Interviewer: The target is a Eurybiavirus protein containing a prolyl 4-hydroxylase alpha subunit Fe(2+) 2OG dioxygenase domain. Its sequence, possibly just one domain of the protein, is: MPHKINIEEHFLEPPYNIVETIAEYGDQQDRNTNVQADVTHWHLQQDGKFNCIIDKINENYPNHTIEELWGCTYRQGDYTTTHHHYGYDRAFVWFVDTHSSSPPLIFPDTDHPWLPPLKVIQPEKGKIYVFEGRDWHYVPPVTDGHKRVTMSGNMKIKEDSAHIWNLIQKDSFENNNNLTK

The starting design is a 73-residue minibinder: MFKLEELKGFNKEELAQAYIEVVKKIQKRAFREGTGESWKLLTEHVDVYAEFRETLDKDILREEIERNWDKIQ

Structure prediction before any mutation:
């Protein structure tokens, strides 16, 4: 079976000032990443200004921790190269300011690159799309003067402390009562 | 590329290949034009293509090729 892109969709109306709030952080990456646009630093989840999206994600994914959160502002010519977020269980994108001409998020068929994409997601203001960290994706260049503004993040499943404790007990039992904590 | 009237004689594999060509042409035009209309058309056809890959339903593919023929000329 070919790889299927599993997308979960949510909605959050962006605050009226979110684009300006993201812009206050400016471009901290200088296009040295896969995102060839203005990109903030990676840890906006520590900033109360973005509690709206942090709370929305935590409500829908209580078994996940938001490890990174950042904003992207694309202008004409900006794009994202094909990449994935391996090392994270899930990633998300929130479209905070878009236009009908804004380029889509594209999930290519990397196993069969001569075939059509596996999924194409056209931006829509307020939409949140959650996908697996292993899913390859990119954004074609913006073709006009309309900005494409997003917030994106990476998440990991919370480690089960009870599971880790059980592993420790098993090792200590096998080593004949040298259990330490 | 095939001619539209040839489509009626296509078996399942030929229909799958024909539809791949249609989606690739739509994709190429979307990248060239970069308009909201062109991106929307690509999005819709990738969704149809994904349904085909899961169901292998040749009747759906034939209908989509026929419906969109004029848009890819």

Where does it sit?

Designer: Its second and third helices lie against target strands and proline-rich loops, including the stretch from Leu115 to Gln122. All the structures and binding outcomes here come from computation, and none from measurement.

Interviewer: Is the binder variant with p.Ile20Val, p.Thr35Val and p.Arg53Ile an upgrade?

Designer: No, a large predicted downgrade. Shortening Ile20 in helix 2 loses its contact with target Leu115 and Pro116, and loop position 35 stops brushing target Ser101. In helix 3, Arg53 touches target Pro2 and pairs with target Asp109, whereas the uncharged isoleucine meets target Trp114. The binder adopts a different pose, and no single mutation can take the blame.

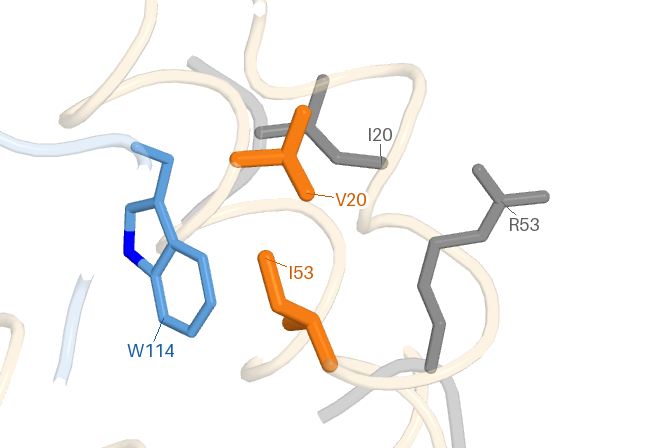
Binder p.Arg53Ile and p.Ile20Val with target Trp114, the old binder overlaid on the new pose, with old side chains gray, new ones orange and target residues blue. Each close-up shows one of several predicted models, with close polar atoms joined by dashes; the description keeps to bonds found in a majority of the models.

Interviewer: I only have budget for variants that improve binding. Does p.Phe31Thr with p.Leu61Val qualify?

Designer: It qualifies; predicted binding goes up. Phe31 in helix 2 rests against target Ile106, Tyr138 and Pro140, while threonine makes no lasting contact. Position 61, in helix 4, makes none either way. Binder Thr43 now reaches target Gln122, so perhaps removing the ring lets the helices settle differently, but the contacts don't really explain the gain. Both mutations enter the parent sequence, the best design so far, on which each new variant is built.

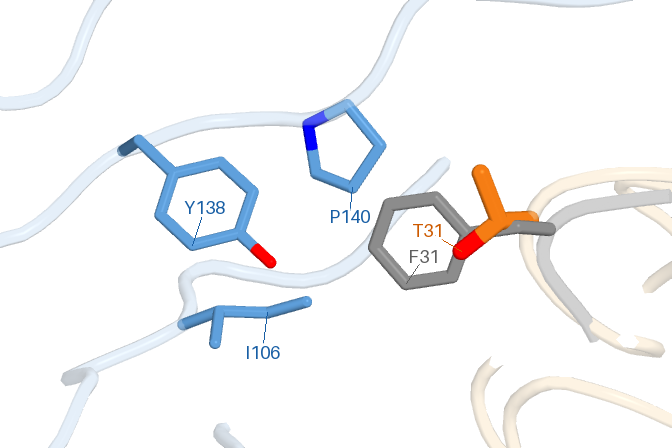
Binder p.Phe31Thr with target Ile106, Tyr138 and Pro140.

Interviewer: Is p.Arg53Asn a neutral change as far as binding goes?

Designer: No, it's predicted to be highly detrimental. In this parent sequence Arg53 only grazes target Pro2, His3 and Leu118. Asparagine loses even that, the binder shifts, its Lys24 leaves target Pro116, and its Glu54 parts from target Lys4. Length or positive charge may matter more here than those light contacts suggest.

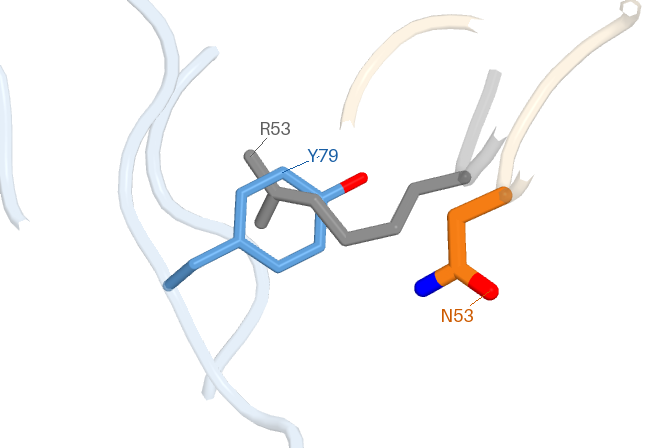
Binder p.Arg53Asn with target Tyr79, the old binder overlaid on the new pose.

Interviewer: Is p.Ala50His an upgrade?

Designer: Yes, a predicted upgrade. Ala50 in helix 3 scarcely reaches target Leu118. Histidine lies against it and hydrogen-bonds to the backbone of target Pro117 and Leu118. Binder Trp39 also gains target Ile106, though Lys24 and Val46 lose target Pro116 and Lys119, respectively. The ring probably fills a gap while giving exposed backbone a polar partner. His50 joins the parent sequence.

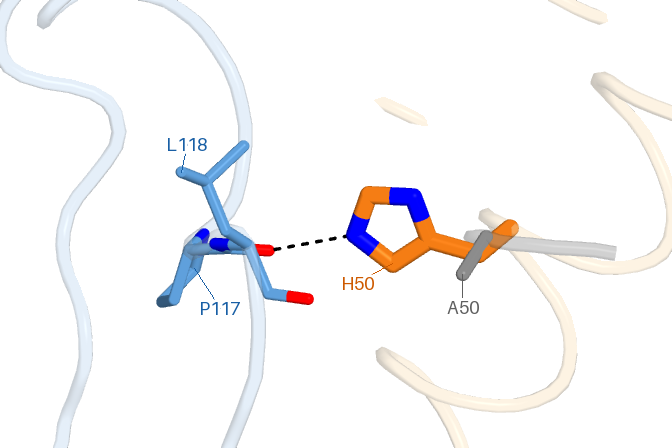
Binder p.Ala50His with target Pro117 and Leu118.

Interviewer: Does the combination of p.Ile20Leu, p.Gly34Leu and p.Leu42Glu qualify for my budget?

Designer: It doesn't; predicted binding falls sharply. In the parent sequence, Ile20 contacts target Leu115 and Pro116, the loop backbone at Gly34 hydrogen-bonds to target Thr143, and Leu42 in helix 3 covers target Val120. The variant can't be placed reliably, so its contacts are unknown. A charge against valine or a less flexible loop could each hurt.

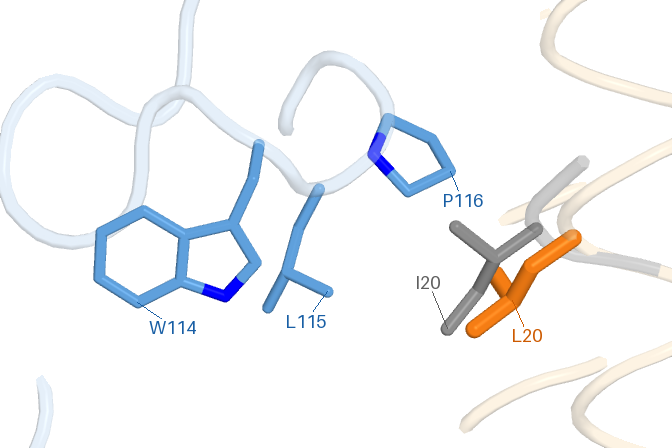
Binder p.Ile20Leu with target Trp114, Leu115 and Pro116, the variant overlaid on the earlier pose.

Interviewer: Are p.Lys12Glu, p.Tyr19Met and p.Lys24Ala neutral together?

Designer: No, they're beneficial in the prediction, and all three pass into the parent sequence. They lie in helix 2, where positions 12 and 19 have no stable target contact before or after. Alanine gives up Lys24's hydrogen bond to the backbone of target Pro113, while binder Gln27 gains one to target Tyr138. The benefit may be indirect, and I can't assign it to one mutation.

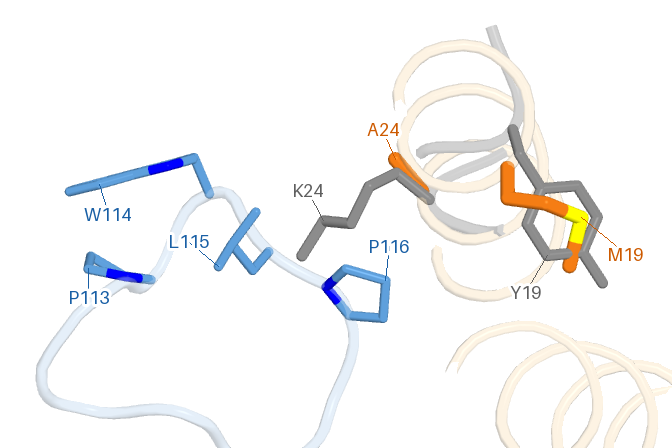
Binder p.Lys24Ala and p.Tyr19Met with target Pro113, Trp114, Leu115 and Pro116.

Interviewer: Is p.Thr43Val with p.Arg53Lys and p.Lys71Ala an upgrade?

Designer: No, more of a sidegrade as modelled, so the parent sequence stays. In helix 3, valine keeps Thr43's contact with target Val120 but lacks the hydroxyl to bond with target Gln122. Lys53 preserves a positive charge without a lasting contact, and position 71 in helix 4 stays off the target. The backbone of binder Gly36 picks up target Gln122, perhaps compensating, while Trp39 loses target Ile106 and Glu54 loses target Lys4.

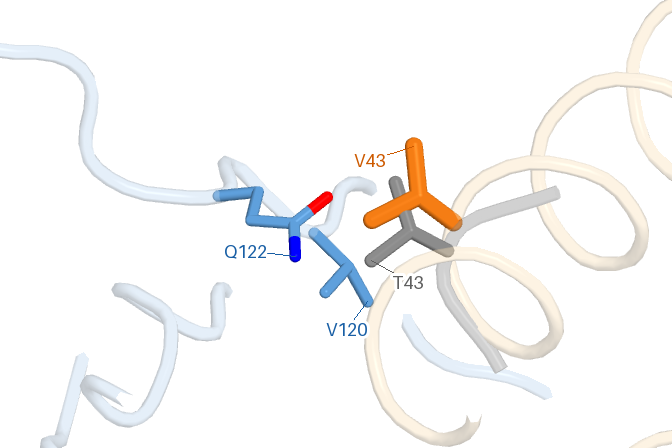
Binder p.Thr43Val with target Val120 and Gln122.

Interviewer: Does p.Trp39Met earn a place in my budget?

Designer: It doesn't; computed binding goes far down. Trp39 in helix 3 spreads across target Pro103, Pro104, Ile106 and Pro140. Methionine keeps only Pro104 and Pro140 of that patch, and a new backbone hydrogen bond to target Gln122 doesn't rescue it. Prolines stack well against aromatic rings, which a slim, flexible chain probably can't replace.

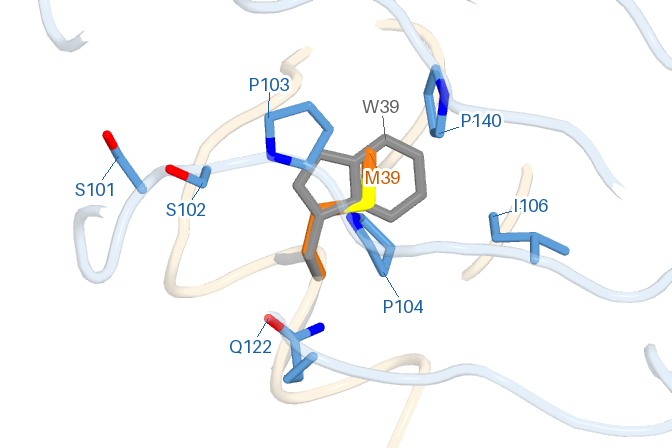
Binder p.Trp39Met with target residues including Pro103, Pro104, Ile106, Gln122 and Pro140.

Interviewer: Is p.Glu54Gln neutral for binding?

Designer: Yes, neutral by prediction, and it isn't kept. Removing this helix 3 charge breaks the salt bridge to target Lys4, and glutamine finds no stable partner. That bridge seems to contribute little, so its loss is unlikely to explain the earlier p.Arg53Asn result.

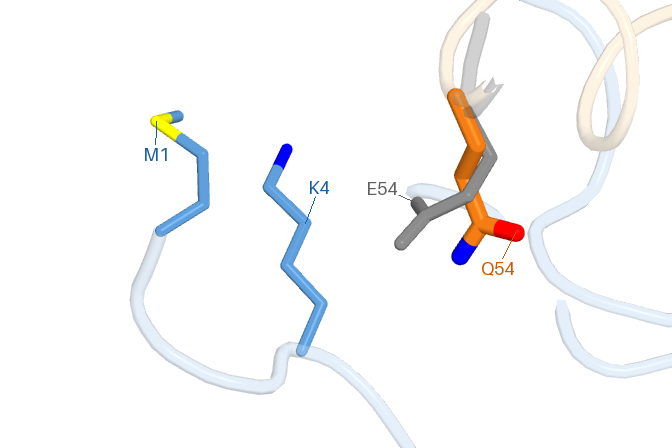
Binder p.Glu54Gln with target Met1 and Lys4.

Interviewer: Do p.Ile20Met, p.Gly36Lys and p.Thr43Asn make an upgrade?

Designer: No, a predicted downgrade. Met20 keeps target Leu115 but trades Pro116 for Trp114. Lys36 in helix 3 leans on target Ser100, which glycine only skims, and Asn43 holds target Val120 but loses Gln122. Binder Trp39 gains a hydrogen bond to the backbone of target Ser101 while leaving Ile106, and binder Asp47 loses its salt bridge to target Lys119. Any of these could contribute.

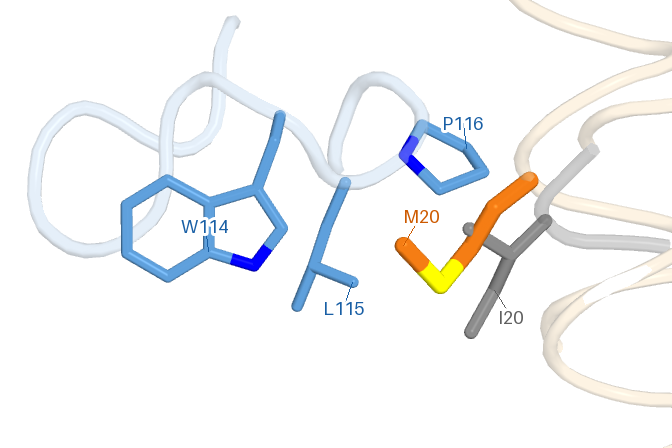
Binder p.Ile20Met with target Trp114, Leu115 and Pro116.

Interviewer: On the same budget, does p.Ile20Ser with p.Gln27Ile and p.Trp39Tyr qualify?

Designer: It doesn't; expected binding goes down. The small Ser20 retains target Pro116 but loses Leu115. Ile27 still touches target Pro117 but can't hydrogen-bond to Tyr138. Tyr39 keeps target Pro103 and Pro104 and adds Ser102, giving up Ile106 and Pro140. Thinner hydrophobic coverage is a plausible cause, though the mutations aren't separated.

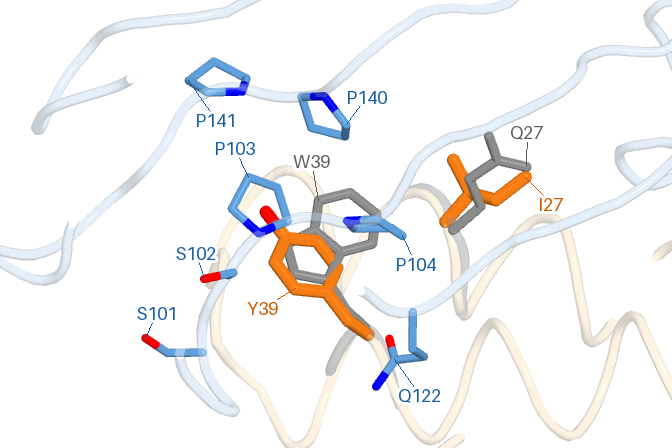
Binder p.Trp39Tyr and p.Gln27Ile with target residues including Ser102, Pro103, Pro104 and Pro140.

Interviewer: Is p.Asp47Glu with p.Tyr49Trp a neutral change?

Designer: Yes, neutral as computed, and neither is carried forward. In helix 3, the longer Glu47 loses the salt bridge to target Lys119, while Trp49 adds target Leu115 to tyrosine's contact with Pro116. Binder Ile20, Gln27 and Trp39 lose target Pro116, Pro117 and Ile106, respectively. The larger ring's gain may offset those losses.

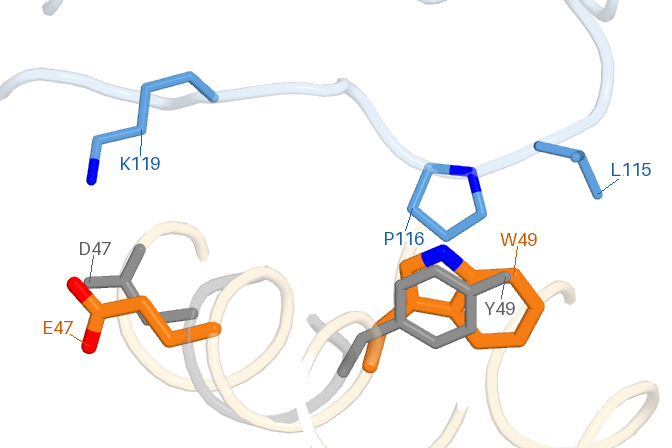
Binder p.Tyr49Trp and p.Asp47Glu with target Leu115, Pro116 and Lys119.

Interviewer: Is p.Lys40Gln an upgrade?

Designer: No, a predicted sidegrade, so Lys40 stays. Both side chains just brush target Gln122 from helix 3, and the charge here appears to matter little.

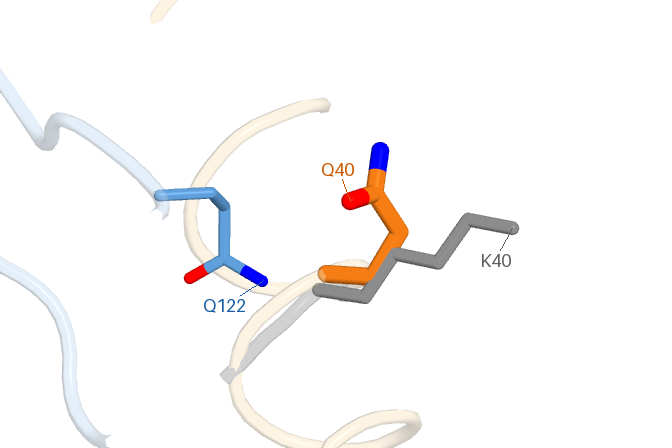
Binder p.Lys40Gln with target Gln122.

Interviewer: Would p.Gln27Arg with p.Leu42Ser qualify for funding?

Designer: It wouldn't; predicted binding drops steeply. In the parent sequence Gln27 meets target Pro117 and Tyr138, and Leu42 covers target Val120, but the variant has no dependable placement. Serine may leave the valine uncovered, or arginine may fit poorly where glutamine sits.

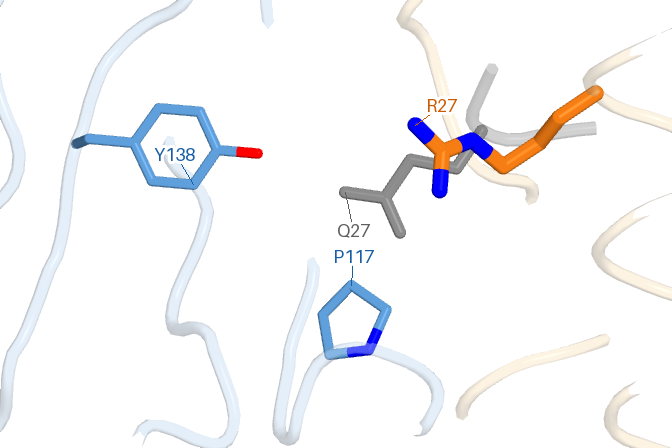
Binder p.Gln27Arg with target Pro117 and Tyr138.

Interviewer: Are p.Gly36Ala, p.Thr43Ile and p.Arg53Lys neutral as a set?

Designer: Yes, predicted neutral, leaving the parent sequence unchanged. Ala36 makes fuller contact with target Ser100, and Ile43 touches target Val120 and Gln122 without threonine's hydrogen bond. Binder Trp39 exchanges target Ile106 for Ser101, and binder Glu54 loses target Lys4. Lys53 lacks arginine's faint touch on target Pro2 yet is again tolerated, which fits a preference for a long, positive side chain.

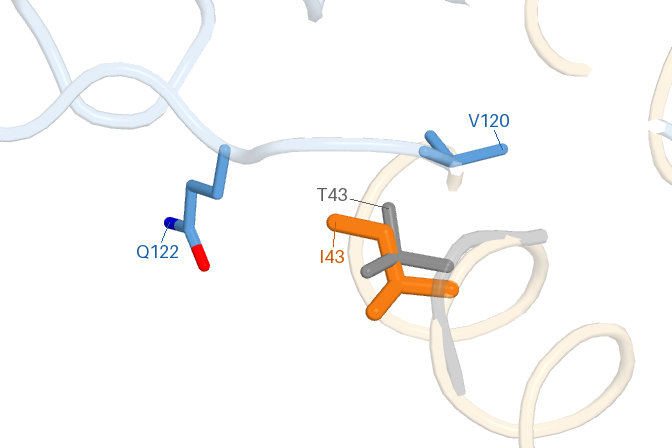
Binder p.Thr43Ile with target Val120 and Gln122.

Interviewer: Is p.Leu42Asp an upgrade?

Designer: No, a severe predicted downgrade. Leucine lies against target Val120, and with aspartate no trustworthy bound arrangement emerges. Burying a carboxylate on a hydrophobic surface is probably too costly. This lone mutation suggests that the earlier glutamate and serine at position 42 could also account for their variants' losses.

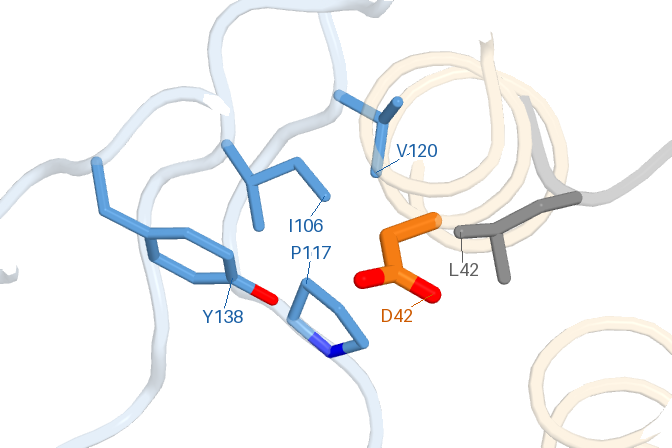
Binder p.Leu42Asp with target Ile106, Pro117, Val120 and Tyr138, the variant overlaid on the earlier pose.

Interviewer: Does p.Leu42Phe with p.Thr43Ile qualify for my budget?

Designer: It doesn't; predicted binding is flat. Phe42 keeps target Val120 and extends to Ile106 and Pro117, while Ile43 retains threonine's packing without its hydrogen bond. Binder Gln27 and Val46 lose target Pro117, and Trp39 moves from target Ile106 to Ser101. The ring seems mostly to take over its neighbours' contacts.

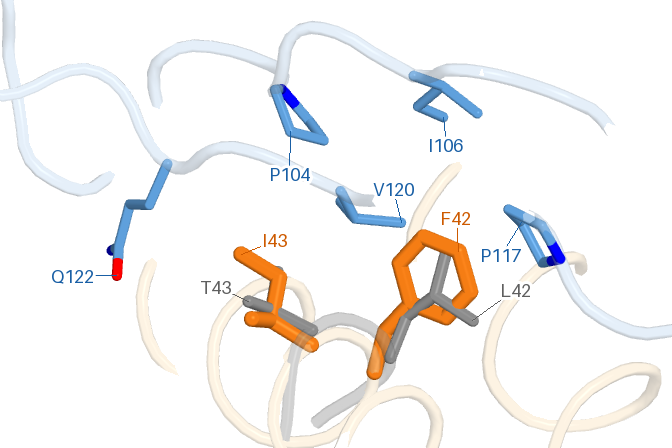
Binder p.Thr43Ile and p.Leu42Phe with target Pro104, Ile106, Pro117, Val120 and Gln122.

Interviewer: Which design comes out best overall?

Designer: The parent sequence carrying p.Lys12Glu, p.Tyr19Met, p.Lys24Ala, p.Phe31Thr, p.Ala50His and p.Leu61Val. It is predicted to bind far better than the start, with a confidently modelled interface. Its sequence is: MFKLEELKGFNEEELAQAMIEVVAKIQKRATREGTGESWKLLTEHVDVYHEFRETLDKDIVREEIERNWDKIQ

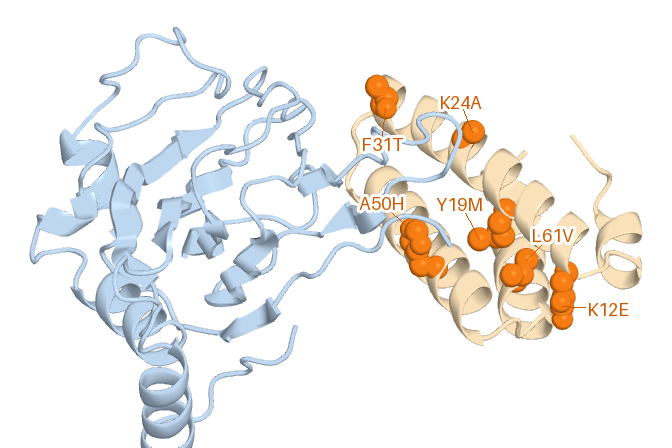
The final complex, with the target pale blue, the binder pale orange and side chains that differ from the start as orange spheres.

Interviewer: What does this target want from a binder?

Designer: The predictions favor tryptophan at binder position 39, spanning target Pro103, Pro104, Ile106 and Pro140, and a sizeable hydrophobic residue at 42, leucine or phenylalanine, over target Val120. They also favor His50, bonded to the target backbone at Pro117 and Leu118, the only gain traced to a single mutation.

Around these, the best design keeps Ile20, Val23 and Tyr49 on target Pro116, Val46 on target Pro117 and Val120, Gln27 bonded to target Tyr138, and Gly34 bonded to target Thr143. Variants altering 20, 27 or 34 all fare worse, though always with other mutations present. Binder position 43 appears to accept threonine, valine or isoleucine, and there is latitude at 40 and in the salt bridges from 47 and 54.

The predictions argue against an acidic or small polar residue at 42, a smaller side chain at 39, and a short, uncharged one at 53, where arginine or lysine seems preferable despite making little direct contact.